Target, dTTP/UTP pyrophosphatase from bacteria: MNLDKTIILASNSPRRKELLTNLGIPFEVRLKEVDESYSPELVKAEVAEYLAAHKATAYQEDLQPNEVLITADTIVCLDDKVLNKPYDHAEATRMLTHLSGRSHEVYTGVCLMSTEKSLVFHDVTTVHFRELSRDEIDYYINNYKPFDKAGSYGAQDWLGMVGIERIEGSYFNVMGLPVHRLYEELLSF
Starting nanobody, 120 residues: QVQLQESGGGLVQAGGSLRLSCAASGSGIRRYIIGWYRQAPGKEREQVAGIYLGVLTAYADSVKGRFTISRDNDTVYLQMNSLKPEDTAVYYCAAIKSRLLPIGQEYDYWGQGTQVTVSS

The target hydrolyses the nucleotides dTTP and UTP, releasing pyrophosphate. The nanobody sat against two neighbouring surfaces of it. One was helical and included E46, E49, Y50, A53, H54 and T57, with L42 in a loop beside it. The other was a strand region with C111, K117, S118, L119 and V120. The site therefore offered acidic groups at E46 and E49, greasy patches around A53 and V120, and a strand edge open to backbone hydrogen bonds. In the nanobody, CDR1 and CDR2 lay mainly over the helices, and CDR3 ran along the strand. Numbering is sequential along each chain. All structures and binding outcomes described here were computed by a prediction model, not measured.

The first variant carried two mutations, R30Y in CDR1 and R99G in CDR3, and its modelled interaction was stronger than that of the starting design. R30 had formed a salt bridge with target E46 and a hydrogen bond to the backbone of E41; Y30 instead packed against L42 and E46. R99 had paired with E49 and packed on V120, whereas G99 kept only its backbone hydrogen bonding with V120. Two salt bridges were thus lost without a computed penalty, perhaps because tyrosine's ring suited the mixed surface at L42. The two effects cannot be separated. This variant became the template.

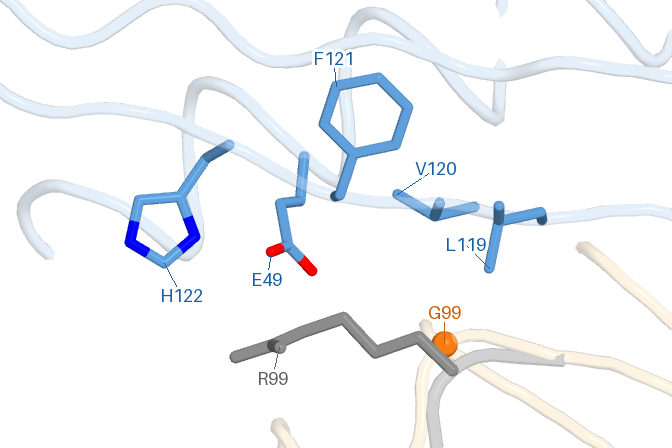
R99G in CDR3, with the old side chain in gray, the new residue in orange and target residues E49, L119, V120, F121 and H122 in blue. In every panel, a dashed line is a polar contact in that particular model; the text counts only contacts that most of the models share.

Next came Y52L in CDR2, and computed binding went up again. Y52 had made a hydrogen bond to target E49 while packing on V120. L52 gave up the hydrogen bond and kept the V120 contact. A likely reason is that a purely nonpolar side chain matched valine better than one carrying a polar hydroxyl. L52 was carried forward in the new template.

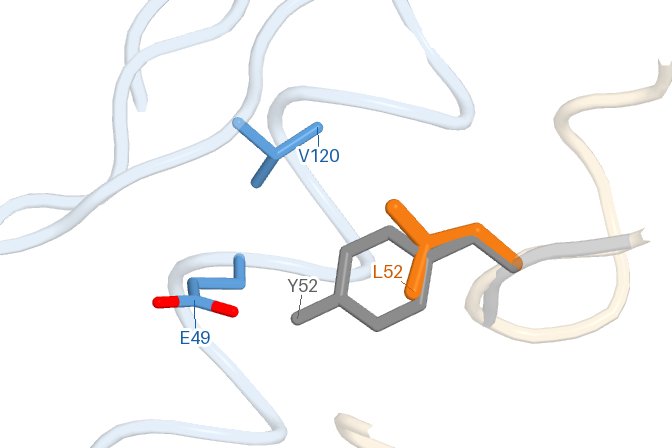
Y52L in CDR2, beside target residues E49 and V120.

The variant Y30W exchanged one aromatic residue for another in CDR1, and its computed binding was essentially unchanged. In the template, Y30 packed on target L42 and E46 and hydrogen-bonded to E41. W30 kept the packing but lost the hydrogen bond. The larger ring may have offset that loss, since both residues present a broad aromatic face. The template stayed as it was, with Y30.

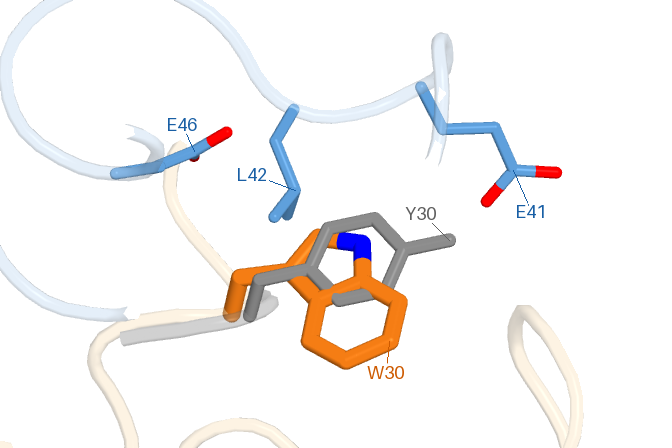
Y30W in CDR1, beside target residues E41, L42 and E46.

V55G, in CDR2, was strongly disfavored by the calculation. V55 had packed on target Y50, A53 and T57, in the middle of the helical surface. With glycine there, the model could not place the residue with confidence. Glycine has no side chain to fill the space valine had occupied, which probably accounts for much of the drop. The template kept V55.

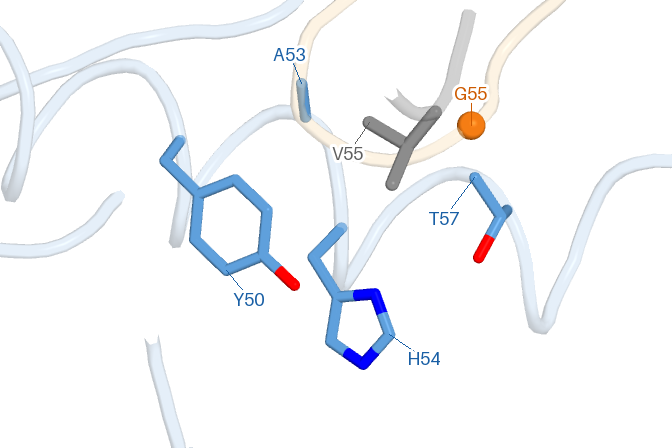
V55G in CDR2, beside target residues Y50, A53, H54 and T57.

L53M, also in CDR2, left the modelled interaction at about the same strength. L53 had touched target E49, Y50 and V120. M53 held on to E49 and Y50, left V120, and reached E46 and A53 instead. Methionine is similar to leucine in size and greasiness, so a near tie is unsurprising. L53 remained in the template.

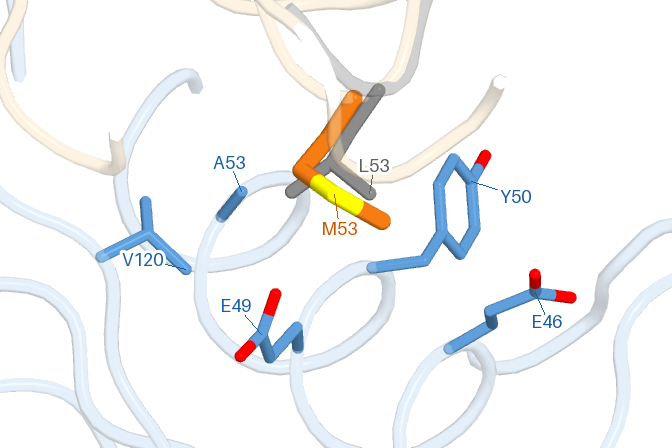
L53M in CDR2, beside target residues E46, E49, Y50, A53 and V120.

Another variant paired two CDR1 mutations, Y30R and R31K, and computed binding went down sharply. R30 formed a salt bridge with target E46, but the tyrosine's packing on L42 and its hydrogen bond to E41 were gone. R31 had packed on E46 and formed a salt bridge with E49; K31 held no lasting contact, even though it carried the same charge. L53 also lost its packing on Y50. One regained salt bridge evidently did not make up for these losses, though the share due to each mutation is unknown. The template was retained.

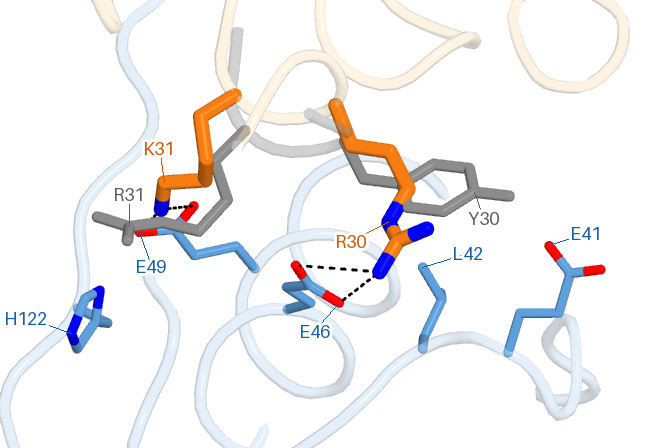
Y30R and R31K in CDR1, beside target residues E41, L42, E46, E49 and H122.

L52A shortened the side chain that had been introduced at position 52, and it was computed to be highly unfavorable. L52 had packed on target V120, while A52 made no lasting contact. The salt bridge between the nanobody's R31 and target E49 disappeared as well. Alanine is nonpolar like leucine, so the likely problem was size: it was too small to cover V120. The template kept L52.

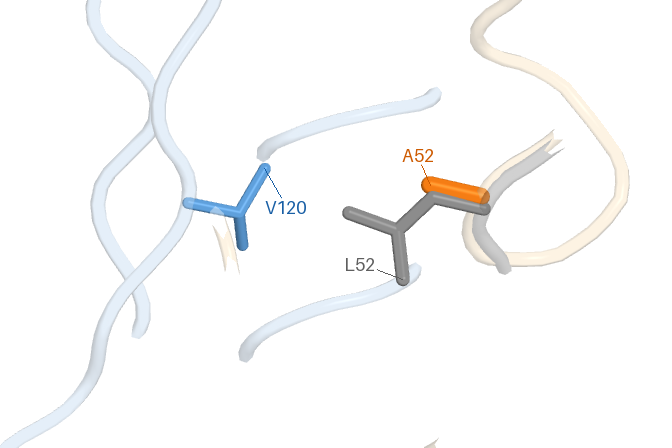
L52A in CDR2, beside target residue V120.

In CDR3, L101S made the modelled interaction much weaker. L101 was joined to target S118 by hydrogen bonding between the two backbones. S101 could not be placed with confidence. Because the listed contact belonged to the backbone, it does not show directly what the leucine side chain contributed; the loss of a large greasy group is a plausible cause. L101 stayed in the template.

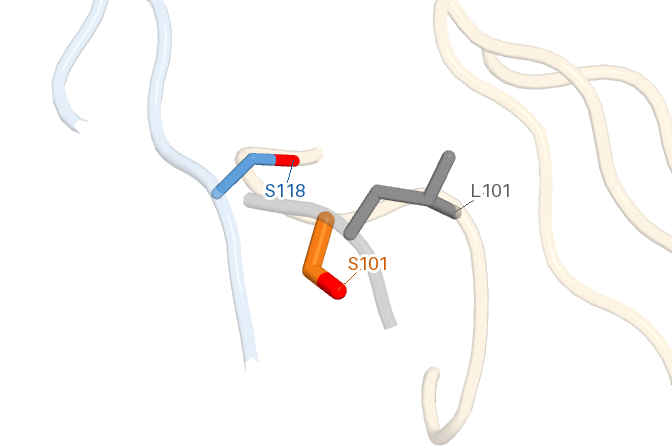
L101S in CDR3, beside target residue S118.

A double variant combined G28I in CDR1 with L101G in CDR3, and the calculation disfavored it heavily. G28 had only grazed target E46, and I28 found no stable contact. G101 lost the backbone hydrogen bonding with S118, and the whole nanobody moved on the target. S27 gained a hydrogen bond to E41, and Y30 gained packing on S39 and Y50. Against that, R31 lost its salt bridge with E49, L100 its contact with L119, and P102 its contact with K117. Glycine's missing side chain and greater flexibility may have loosened CDR3, but G28I could also have contributed. The template did not change.

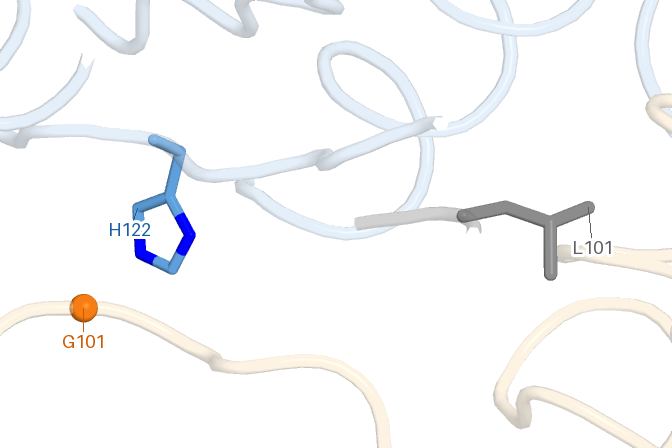
L101G in CDR3, with the template nanobody laid onto the variant's pose, beside target residue H122.

L101Q put a longer polar side chain at the same position, and computed binding again fell steeply. Q101 only brushed target S118 and L119, without the backbone hydrogen bonding that L101 had made. Losses spread further: the R31 salt bridge with E49, the G99 backbone hydrogen bonding with V120, and the P102 contact with K117. Glutamine is comparable to leucine in bulk but polar, so greasiness may be what mattered here. The template still carried L101.

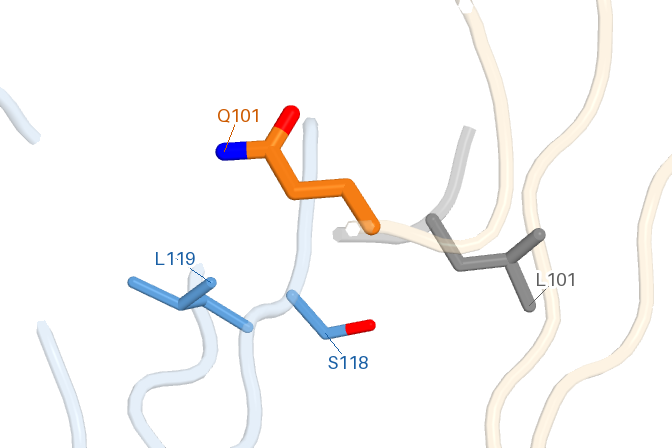
L101Q in CDR3, beside target residues S118 and L119.

V55L enlarged a nonpolar side chain in CDR2, with no real change in computed binding. V55 had packed on target Y50, A53 and T57; L55 kept Y50 and A53 and exchanged T57 for H54. Nearby, L53 lost its contact with Y50. The site appeared to accept either greasy side chain. V55 was kept in the template.

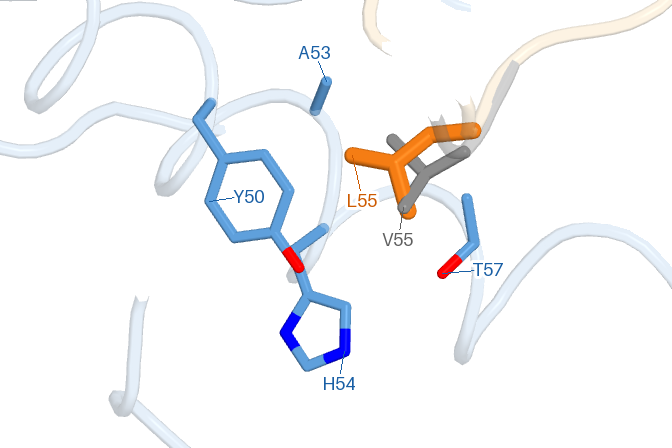
V55L in CDR2, beside target residues Y50, A53, H54 and T57.

L53Y and L56M were tried together in CDR2, and the modelled interaction came out about as strong as before. Y53 packed on target E46, E49 and Y50 and added a hydrogen bond to E49, but left V120. M56 kept the contacts of L56 with A53 and S118 and added V120. R31 lost its salt bridge with E49. The gains and losses may have balanced, although the pairing could hide opposite effects. Neither mutation entered the template.

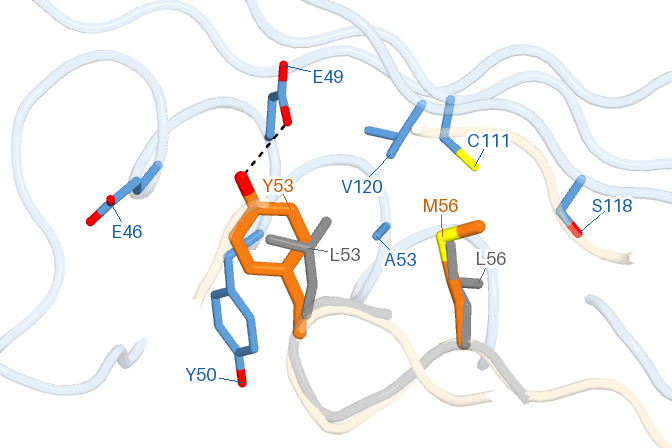
L53Y and L56M in CDR2, beside target residues E46, E49, Y50, A53, C111, S118 and V120.

The next pair, L56T in CDR2 and L100I in CDR3, was computed to be very unfavorable. L56 had packed on target A53 and S118, and L100 on L119. Neither replacement could be placed with confidence. Threonine is smaller and more polar than leucine, which could explain part of the drop, but the share belonging to isoleucine is unresolved. The template kept both leucines.

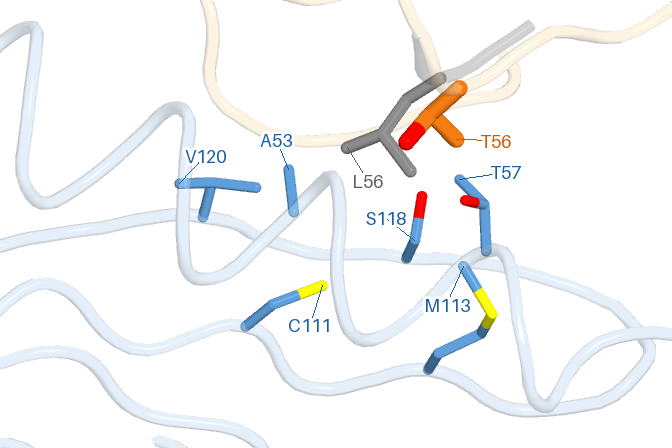
L56T in CDR2, beside target residues A53, T57, C111, M113, S118 and V120.

L53F in CDR2 was joined by L100A in CDR3, and computed binding went down by a large margin. F53 kept all the contacts of L53, with target E49, Y50 and V120. A100 made only faint contact with S118 and L119, where L100 had packed on L119. V55 also lost Y50. The contacts point towards alanine's small size as the weakness, yet the phenylalanine cannot be cleared. The template was unchanged.

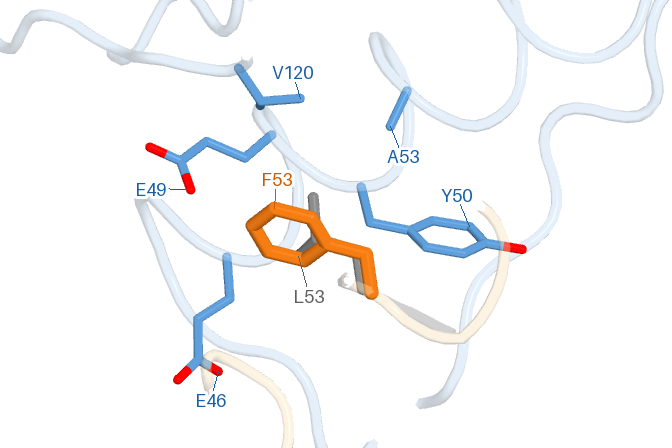
L53F in CDR2, beside target residues E46, E49, Y50, A53 and V120.

R31F in CDR1 came with G99R in CDR3, and the modelled interaction became weaker, though not drastically. F31 packed on target A45, E46 and E49 but could not replace the salt bridge of R31 with E49. R99 made its own salt bridge with E49, packed on E49 and V120, and kept the backbone hydrogen bonding with V120. L100 gained K117, while L53 lost Y50. So the site kept a charge pair with E49 and still scored lower in the model; the contacts do not say why. R31 and G99 stayed.

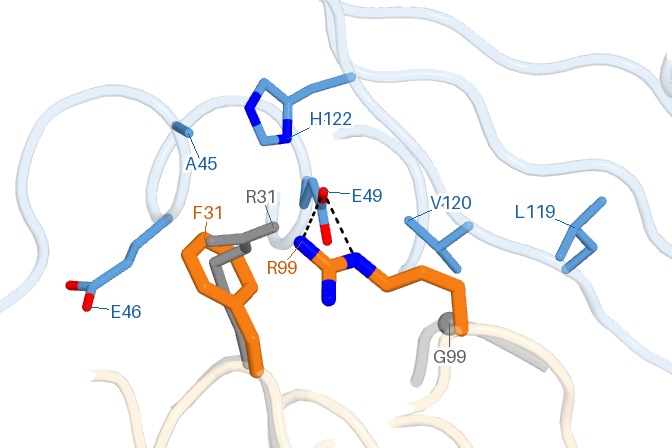
G99R in CDR3 and R31F in CDR1, beside target residues A45, E46, E49, L119, V120 and H122.

P102R, near the end of the CDR3 contact region, was favored by the calculation. Both P102 and R102 packed on target K117. Around them, L56 gained C111 and L100 gained K117, while R31 lost its packing on E46 and L53 lost Y50. Arginine and lysine are both positively charged, so charge attraction cannot explain the gain, and the contacts give no clear reason. R102 joined the template.

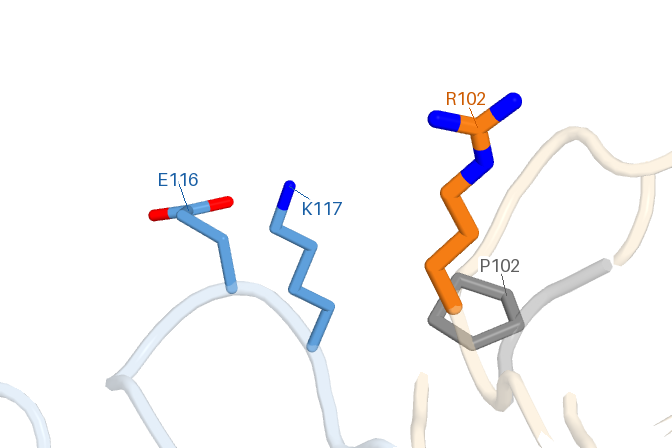
P102R in CDR3, beside target residues E116 and K117.

That variant was the best overall, with computed binding far above the starting design. It combined R30Y, Y52L, R99G and P102R.

Final nanobody: QVQLQESGGGLVQAGGSLRLSCAASGSGIYRYIIGWYRQAPGKEREQVAGILLGVLTAYADSVKGRFTISRDNDTVYLQMNSLKPEDTAVYYCAAIKSGLLRIGQEYDYWGQGTQVTVSS

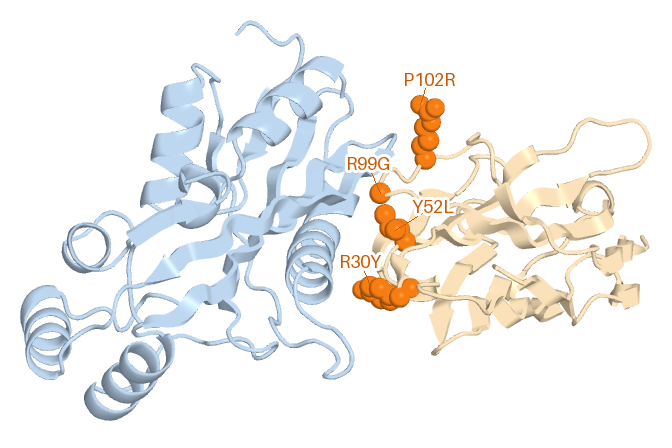
The whole final complex, with the target in pale blue, the nanobody in pale orange and the side chains that differ from the start as orange spheres.

Taken together, the predictions favor a largely greasy centre for a binder at this site. In CDR2, position 52 needs a nonpolar side chain long enough to cover target V120: leucine did better than tyrosine, and alanine was much too small. Position 55 needs nonpolar bulk against Y50 and A53, where valine and leucine were equivalent and glycine failed badly in the model. Position 53 is more tolerant, since methionine matched leucine and tyrosine was accepted alongside L56M; phenylalanine was tested only with L100A, so its effect is open. At position 56, leucine is a sound choice and methionine was tolerated in that same pair, while threonine is suspect.

In CDR3, leucine at 101 is the firmest requirement. Serine and glutamine were each strongly disfavored, and glycine fared no better in its pair, so backbone hydrogen bonding with S118 seems to depend on what the side chain is. Leucine at 100 also looks worth keeping, though its replacements were never tested alone. Glycine at 99 allows backbone pairing with V120, and arginine at 102 is favored over proline beside K117.

In CDR1, an aromatic residue at 30 suits L42 and E46, with tyrosine and tryptophan about equal. Arginine at 31 can pair with E49 and is best left alone, although its replacements always came with other mutations. The broader caution is against trading nonpolar contact for charge: extra salt bridges to E46 or E49 did not ensure stronger predicted binding.